Mutating an antibody Fv against the flagellar protein FliT

The target is the flagellar protein FliT from Pseudomonadota, whose residues are written without a prefix: MGAPQVIANYESLSALTGQMLEAAKDGEWDQLISIEQQCSELVAAMKLLDAETMLDEAANQLKKQLISKILSEDAEIRKRVQTWMSQLELSMQSNRQEQRLLHAYGA

The starting Fv, with heavy (H:) and light (L:) chains each numbered sequentially, is: VH: DVQLQESGPSLVKPSQTLSLTCSVTGDSITSNYWSWIRKFPGNRLEYMGYVSIRGTAYYNPSLKSRISITRDTSKNQYYLDLNSVTTEDTATYYCANGNLEYWGQGTLVTVSA VL: DIVLTQSPATLSVTPGNSVSLSCRASQSVGSNLHWYQQKSHESPRLLIKAATSLESGIPSRFSGSGSGTDFTLSINSVETEDFGMYFCQQDAELLPTFGGGTKLEIK

Co-folded model of the target and the binder:
């Protein structure tokens, strides 16, 4: 795989990660899951090429910048997903407490 | 199927700016990187540069700061501007997709007084 | 800059005979070497990608071999439609380069 295509693949991954972050910010969790699938497919395709492509200095710097951005956004996405899952757990606990009260006092 | 078509003037005077447009159909210009190549009399090909998926451009150092490659995503077009041309810039100019699989028909640009 | 040197500059052949065209890189390009055909008044056409992979729709009489710095395009039993220019191209670096070309002509 040539150097421009290697960089283009990282640029595509960065775009998808940015879209995931926007979905997470908007609470669009079904969309986030769909985009994550596309990311996984792209990463798998990139790994299958297995070519030990030696990149020149300019390409290496671009790759490092893109990876840094991707990792930073991934960390923020993970934080938002964890917050969302915690809110779901609290909602499920509240429903259990409500059901316990109905059993205790309801007719 | 991706199609590319160059358009622009066929004659440019020395010291002026050569400006070309590539119109892309069958693919979104934001889904790939896009190239300009030229062929001199005598069959020498020169890769001029490309505009990336991010919209940034990368240029052949031999063209120094004379070259500009830009895009307009709303028109699905990308552009070549080559400043301060001389007769040595006479060539057939091609646009092509990133992996150079799809090429335009080419347009001959003559630089002459 | 990676310089690609093609030889011979002109190759005269009688249809039916086989030929080999050479491309040498000034430094290793791995497998990131591609072959193009250009006939008069036509745009270049991709024949071989990644040194050895025959592009879809290209006749099987065309083949590519080599890696690193030395590459060969072979045409088994040249047909009249094969005459024209042949170029190699590398994309091992962000800035691709082309070879000077080999003209294949009828003897």
């Amino acid at each position: 795989m040539g150097a421009p295509q290697v960089i283009a693949n990282y640029e595509s991954l960065s775009a998808l990660t940015g879209q995931m972050l926007e979905a997470a910010k908007d609470g669009e969790w079904d969309q986030l899951i769909s985009i994550e699938q596309q990311c996984s497919e792209l990463v798998a395709a990139m790994k299958l090429l297995d070519a030990e492509t030696m990149l020149d200095e300019a390409a290496n710097q671009l790759k490092k910048q893109l990876i840094s951005k991707i990792l930073s956004e991934d960390a923020e996405i993970r934080k938002r997903v964890q917050t969302w899952m915690s809110q779901l757990e609290l909602s499920m606990q509240s429903n259990r407490q409500e059901q316990r009260l109905l059993h205790a006092y309801g007719a | 199927d991706v199609q590319l078509q160059e358009s622009g003037p066929s004659l440019v005077k020395p010291s002026q700016t050569l400006s070309l447009t590539c119109s892309v159909t069958g693919d979104s210009i934001t889904s790939n990187y896009w190239s300009w190549i030229r062929k001199f009399p005598g069959n020498r090909l020169e890769y001029m540069g490309y505009v990336s998926i991010r919209g940034t451009a990368y240029y052949n150092p031999s063209l120094k700061s004379r070259i500009s490659i830009t895009r307009d995503t709303s028109k699905n077009q990308y552009y070549l501007d080559l400043n301060s041309v001389t007769t040595e810039d006479t060539a057939t100019y091609y646009c092509a997709n990133g992996n150079l699989e799809y090429w335009g028909q080419g347009t001959l640009v003559t630089v002459s007084a | 800059d990676i310089v690609l040197t093609q030889s011979p500059a002109t190759l005269s052949v009688t249809p039916g005979n086989s030929v080999s065209l050479s491309c040498r890189a000034s430094q290793s390009v791995g497998s990131n070497l591609h072959w193009y055909q250009q006939k008069s008044h036509e745009s270049p056409r991709l024949l071989i990608k990644a040194a050895t992979s025959l592009e879809s729709g290209i006749p099987s009489r065309f083949s590519g071999s080599g890696s690193g710095t030395d590459f060969t395009l072979s045409i088994n039993s040249v047909e009249t439609e094969d005459f024209g220019m042949y170029f190699c191209q590398q994309d091992a670096e962000l800035l691709p380069t082309f070879g000077g070309g080999t003209k294949l002509e009828i003897k």

All structures and mutational effects described here come from computation, not from experiment.

In simulations of the complex, the L:L94R mutant is predicted to bind far less favorably than the starting design, which remains the template. The original leucine, in CDR-L3, rests against A58 and A59 on a target helix, whereas the arginine mutant cannot be placed on FliT with confidence. A long, charged side chain is probably a poor partner for these small nonpolar residues.

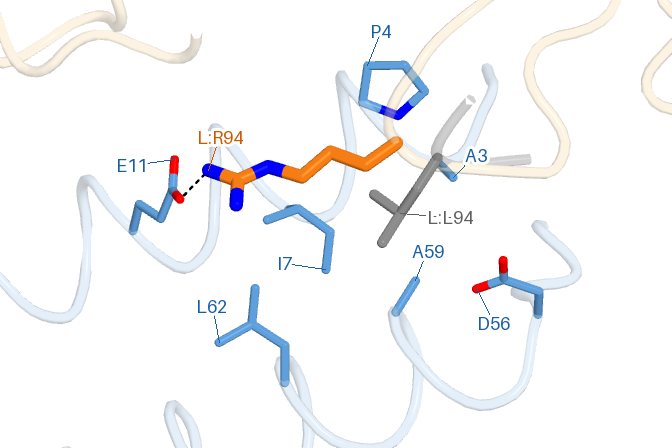
L:L94R near target A3, P4, I7, A59 and L62, with the old side chain in gray, the new one in orange and target residues in blue. These views use one predicted model apiece and draw its polar contacts as dashes; the text counts only contacts that most of the models share.

Scoring H:Y33V/H:S52R/L:A92V/L:E93T suggests better predicted binding, and this mutant becomes the template. In CDR-H2, where serine only grazed E11, H:R52 forms a salt bridge with it and lies against I7 and A8. In CDR-H1, the smaller H:V33 keeps P4 and Q5 but gives up A8. In CDR-L3, L:V92 packs against M54 and L55 and makes a main-chain hydrogen bond with D56, while L:T93 keeps the D56 contact without placing one negative charge beside another.

Nearby, H:Y50 gains contact with P4, H:R54 reaches A15 and H:T56 hydrogen-bonds to E11, although L:N32 loses its bond to the G2 backbone. Better charge matching and fuller packing are plausible causes of the gain, but no single mutation can be credited.

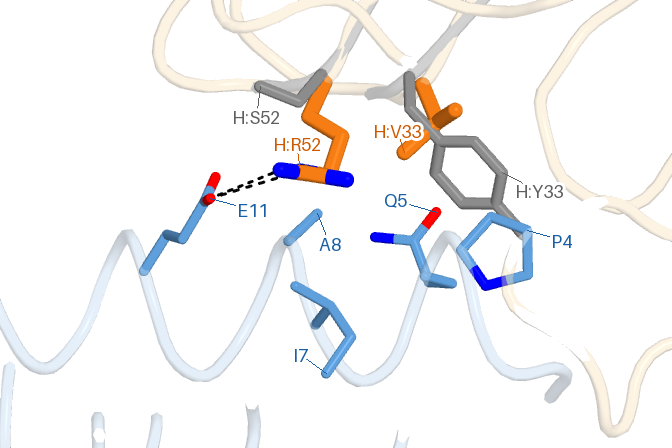
H:Y33V and H:S52R with target P4, Q5, I7, A8 and E11, the old binder superposed on the new pose.

H:Y50D/H:I53F/L:T93R/L:L94I is flagged for a large predicted loss of affinity and is discarded. In the template these positions touch P4, A8, D56 and the A58–A59 pair, respectively, but the mutant has no reliable bound structure. Arginine might be expected to complement D56, yet any such benefit is hidden among the other changes, one of which replaces an aromatic ring with a charge beside the nonpolar P4.

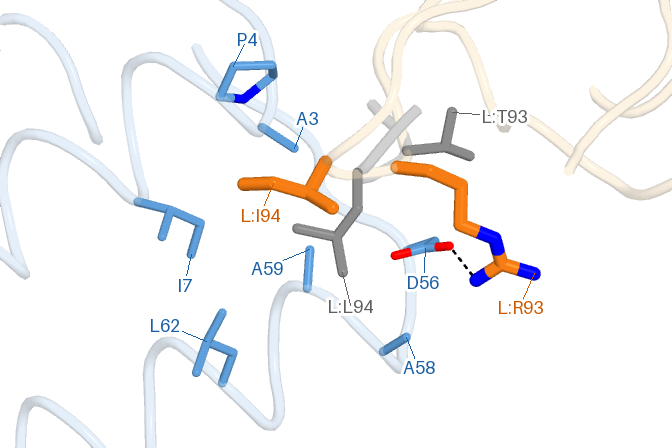
L:L94I and L:T93R with target A3, P4, I7, D56, A58, A59 and L62.

Predicted affinity after L:S28H turns out essentially unchanged, and the template keeps its serine. Both side chains only brush M54 from CDR-L1, so the larger ring appears to add little here.

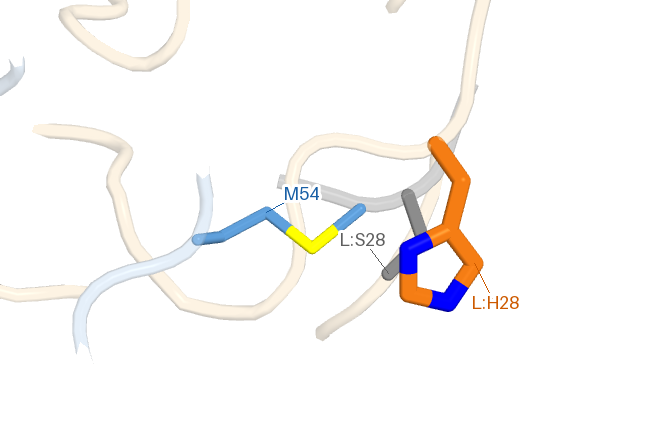
L:S28H beside target M54.

In the modelled complex, L:G30Q binds less favorably than the template and is not kept. Glutamine packs against M54, which the CDR-L1 glycine hardly touched, but L:N32 loses the hydrogen bond it makes to the M54 backbone in the template. The added packing seems not to repay the loss of that polar anchor.

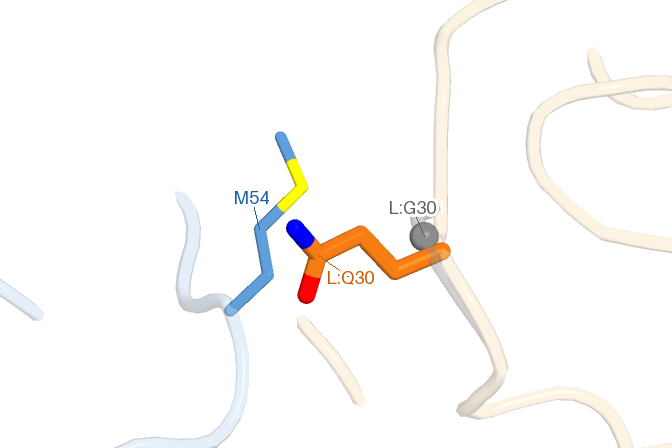
L:G30Q beside target M54.

Scoring H:Y50V predicts much poorer binding, so the tyrosine stays. Its ring lies against P4, and with valine no dependable pose is found. Aromatic rings pack well on proline, and a short, branched side chain probably cannot supply the same surface.

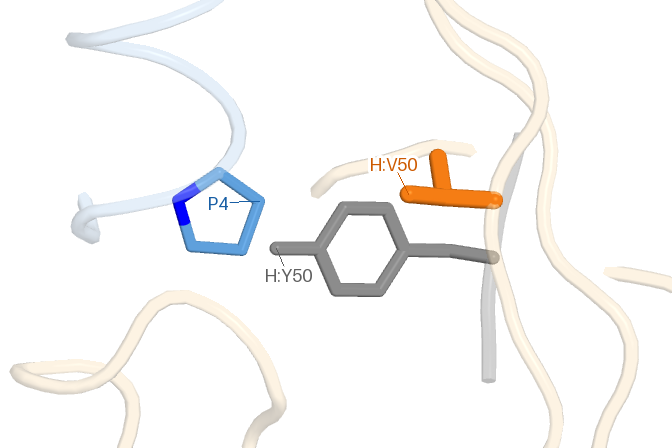
H:Y50V beside target P4.

A large affinity loss is predicted for L:T93I, which is dropped. Threonine contacts D56, while the isoleucine mutant has no well-defined binding mode. Both residues branch at the β-carbon, so the cost may come from exchanging a hydroxyl for nonpolar bulk beside a carboxylate.

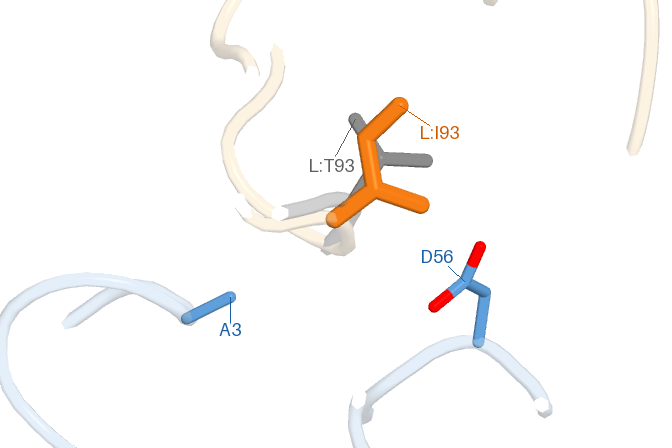
L:T93I with target A3 and D56.

Computed affinity following L:T93I/L:L94Y is also far lower, and the template stands. With the residues facing D56, A58 and A59 replaced, the pose is again uncertain. L:T93I does this by itself, so the result shows only that tyrosine at L:94 fails to rescue it.

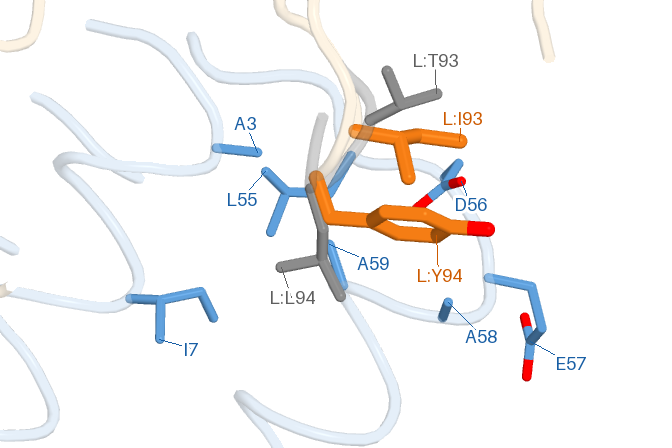
L:L94Y and L:T93I superposed on the template's pose, near target L55, D56, E57, A58 and A59.

In simulations, L:N32Y/L:P96M is predicted to bind far less favorably than the template and is set aside. Tyrosine removes the amide that bonds to the M54 backbone, and methionine replaces a rigid CDR-L3 proline that sits against P4. Either change could explain why no convincing complex emerges.

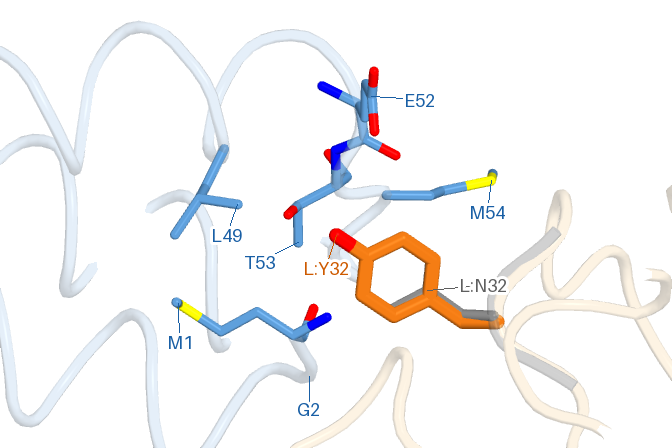
L:N32Y superposed on the template's pose, near target M1, G2, E52, T53 and M54.

Scoring H:Y50I/H:R52G/H:I53L/L:L94V predicts much weaker binding, and none of the mutations is retained. H:I50 still reaches P4, and L:V94 keeps A59 while trading A58 for I7. H:L53, however, leaves A8 and only skims N9 and S12, and H:G52 has no side chain to form the salt bridge. H:R54 and H:T56 also lose their hold on E11, and H:V33 loses P4. The loss of the network around E11 is a likely contributor, though it is not tested alone.

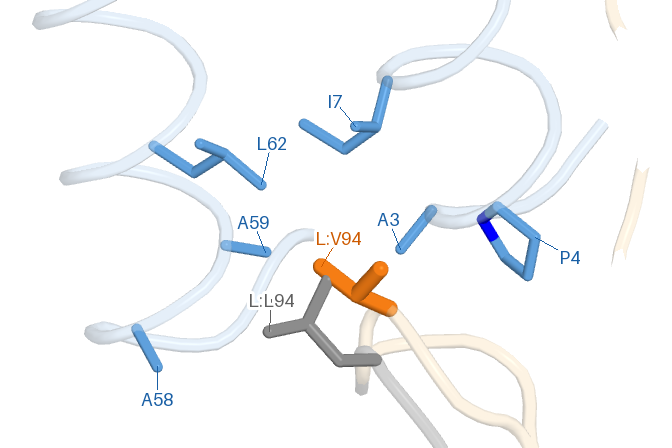
L:L94V with target A3, P4, I7, A58, A59 and L62.

H:V33T is flagged for a predicted loss of affinity, so valine is retained. Threonine is similar in shape but makes only glancing contact with P4 and Q5, where valine packed, and with A8. H:R52 also loses A8, L:V92 loses L55, and the bond from L:N32 to M54 disappears. A nonpolar group at H:33 may help to seat both chains.

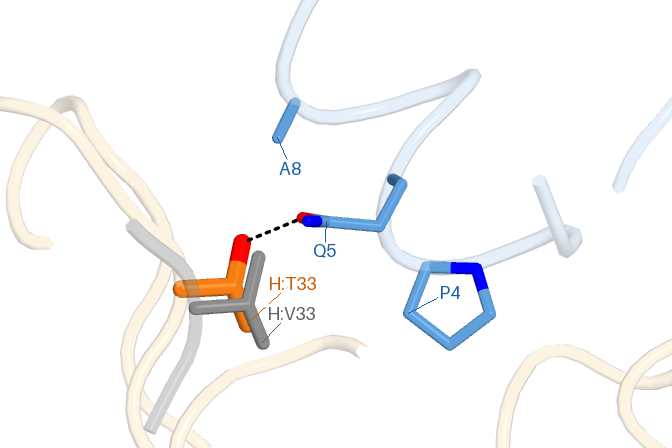
H:V33T with target P4, Q5 and A8.

Predicted affinity after H:R52Y/L:V29N/L:N32I/L:V92I turns out far lower, leaving the template unchanged. H:Y52 covers I7, A8 and E11 as arginine did, L:I92 preserves the contacts of valine, and L:29 stays at the edge of M54. The salt bridge to E11 is gone, however, and L:I32 cannot hydrogen-bond to the M54 backbone. Packing alone appears insufficient without these polar interactions.

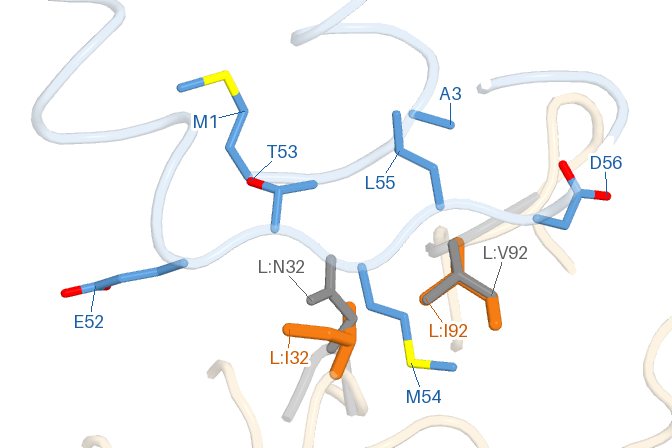
L:V92I and L:N32I with target M1, E52, T53, M54, L55 and D56.

In simulations, H:I53P/L:S28H is predicted to bind more favorably than the template and replaces it. L:H28 now packs against M54, while H:P53 only lightly touches S12 and the A8 on which isoleucine packed. H:T56 gains packing on E11, and H:R52 loses its packing on I7 and E11 but keeps the salt bridge. Because L:S28H was neutral alone, the gain probably depends on the proline, by itself or with the histidine. Proline may restrain CDR-H2 in a useful shape, although the contacts do not establish this.

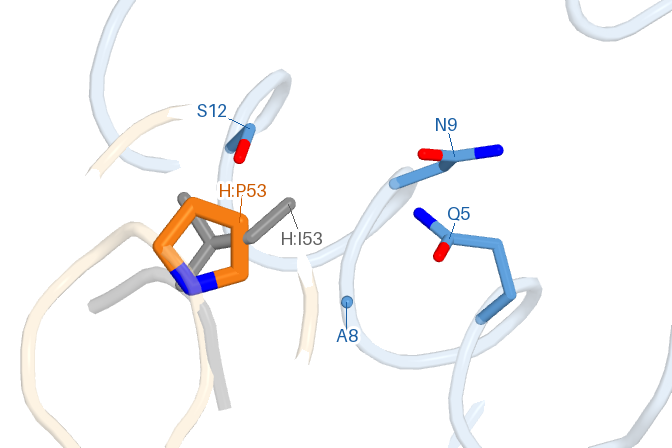
H:I53P with target Q5, A8, N9 and S12.

Scoring L:V92A/L:L94I predicts poorer binding, and both mutations are rejected. Alanine keeps the main-chain bond with D56 but no longer packs against M54 and L55. Isoleucine brushes several residues without settling on A59 and L62, as leucine does in this template. H:R52 regains I7 and E11 and H:P53 closes on A8, but these gains apparently do not offset the looser fit of CDR-L3.

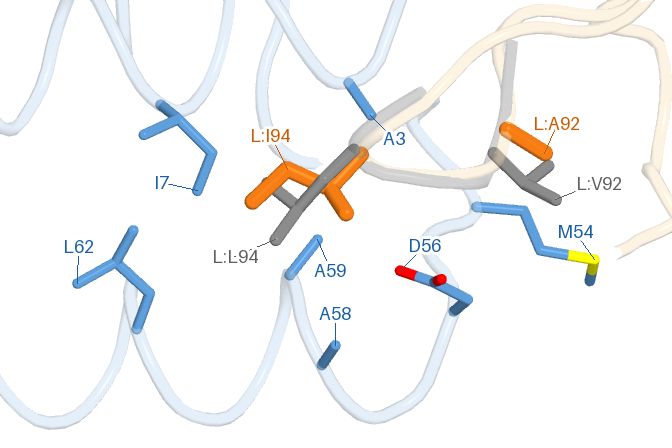
L:L94I and L:V92A with target A3, I7, M54, D56, A58, A59 and L62.

A gain in affinity is predicted for H:R54Q, which is carried into the template. Glutamine lies against E11, S12 and A15 just as arginine did, so the contacts do not explain the improvement. With H:R52 already paired to E11, a second positive charge in CDR-H2 may be unnecessary.

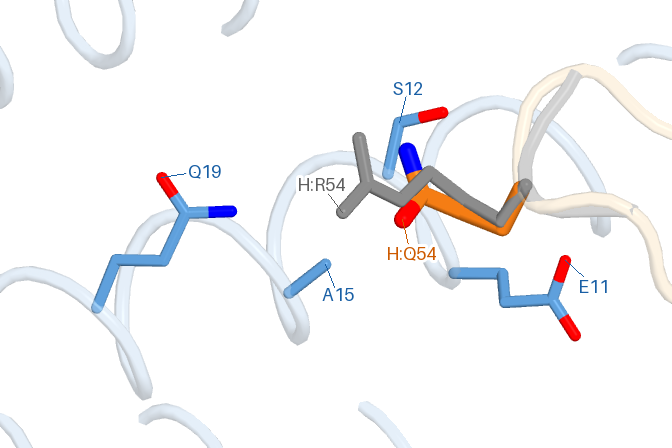
H:R54Q with target E11, S12, A15 and Q19.

Computed affinity following H:N32Y/H:V33W/L:N32D/L:L94I is far lower, and the mutant is discarded. It gives no trustworthy pose, so any explanation is tentative. Two large rings may crowd CDR-H1 where it approaches Q5, aspartate lacks the hydrogen-bond donor of L:N32, and the leucine against A59 and L62 is again replaced.

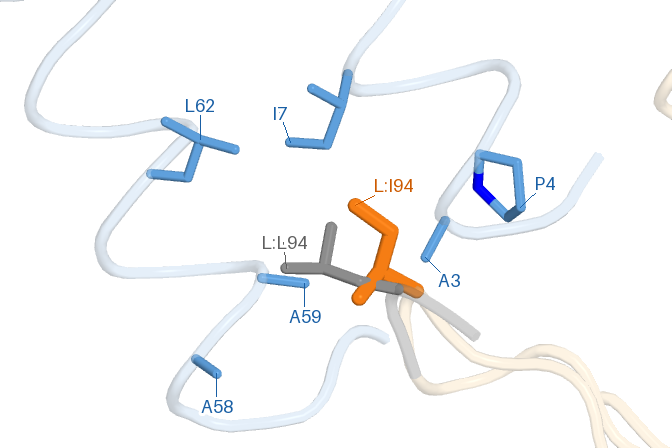
L:L94I superposed on the template's pose, near target A3, P4, I7, A58, A59 and L62.

In simulations, H:P53I/L:D91S/L:T93P/L:P96I is predicted to bind far less favorably than the template and is not adopted. Besides reversing H:I53P, it alters three CDR-L3 residues: L:D91, which touches G2 and makes a main-chain bond with A3, L:T93 beside D56, and L:P96 against P4. No pose is assigned with confidence, perhaps because adding one proline and removing another reshapes this loop.

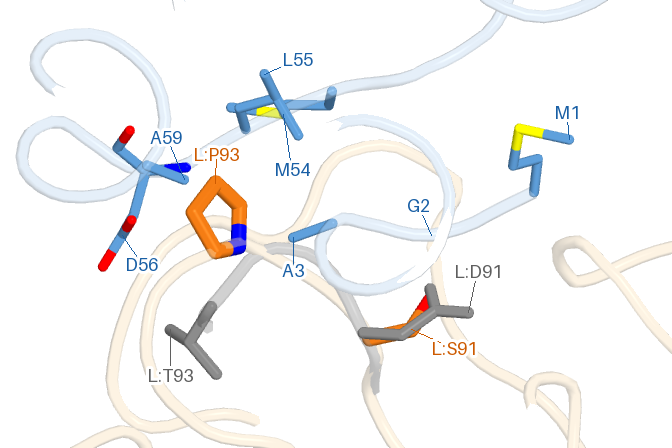
L:T93P and L:D91S superposed on the template's pose, near target M1, G2, A3, M54, L55 and D56.

Scoring H:R52K/L:G30S/L:N32K/L:L94I predicts much poorer binding, and the template is retained. Several contacts are new: L:S30 packs against M54, L:K32 packs against M54 and L55 and bonds to the backbones of M1 and E52, and H:V33 and L:V92 make additional contacts. H:K52 keeps the salt bridge but loses A8. Also lost are the bond to the M54 backbone and the contacts of L:94 with L62, H:Q54 with A15 and H:T56 with E11. The new interactions seem not to compensate for those they displace.

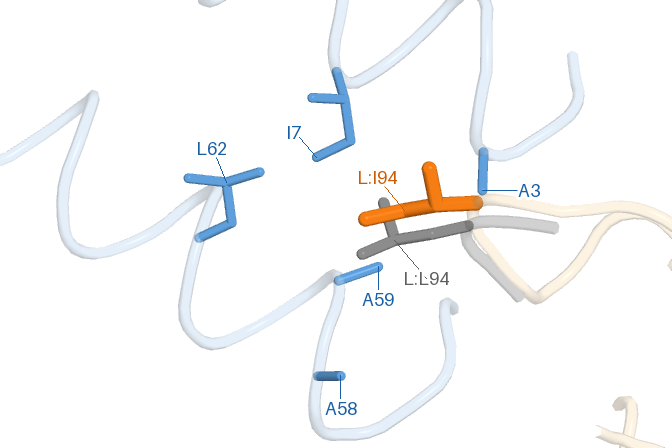
L:L94I with target A3, I7, A58, A59 and L62.

The best design overall carries H:Y33V/H:S52R/H:I53P/H:R54Q/L:S28H/L:A92V/L:E93T. Its interface is modelled with confidence, and it is predicted to bind far better than the starting Fv.

Its sequence is: VH: DVQLQESGPSLVKPSQTLSLTCSVTGDSITSNVWSWIRKFPGNRLEYMGYVRPQGTAYYNPSLKSRISITRDTSKNQYYLDLNSVTTEDTATYYCANGNLEYWGQGTLVTVSA VL: DIVLTQSPATLSVTPGNSVSLSCRASQHVGSNLHWYQQKSHESPRLLIKAATSLESGIPSRFSGSGSGTDFTLSINSVETEDFGMYFCQQDVTLLPTFGGGTKLEIK

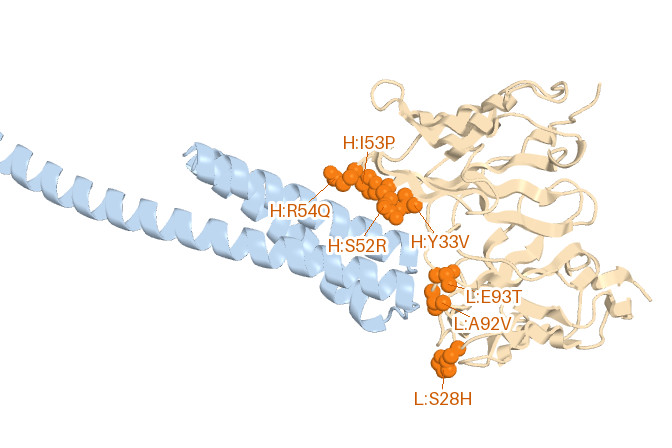
The final complex, with the target in pale blue, the binder in pale orange and side chains that differ from the start as orange spheres.

The predictions favor a binder that holds both the N-terminal helix of FliT and the segment from M54 to L62. On the helix, they favor an aromatic H:Y50 and the rigid L:P96 against P4, and a small, nonpolar H:V33 against Q5. E11 is best served by H:R52 and the hydroxyl of H:T56, with proline at H:53 and a neutral glutamine at H:54.

On the other segment, the preferred residues are L:V92 against M54 and L55, a small, neutral, polar L:T93 beside D56, and L:L94 against A59 and L62. Hydrogen bonds to the target backbone from L:N32, L:D91 and L:V92 complete the interface, with L:H28 at its rim. Single mutations argue against arginine at L:94, isoleucine at L:93, valine at H:50, threonine at H:33 and glutamine at L:30. More generally, the models disfavor extra packing that comes at the expense of the polar contacts to E11 or the M54 backbone.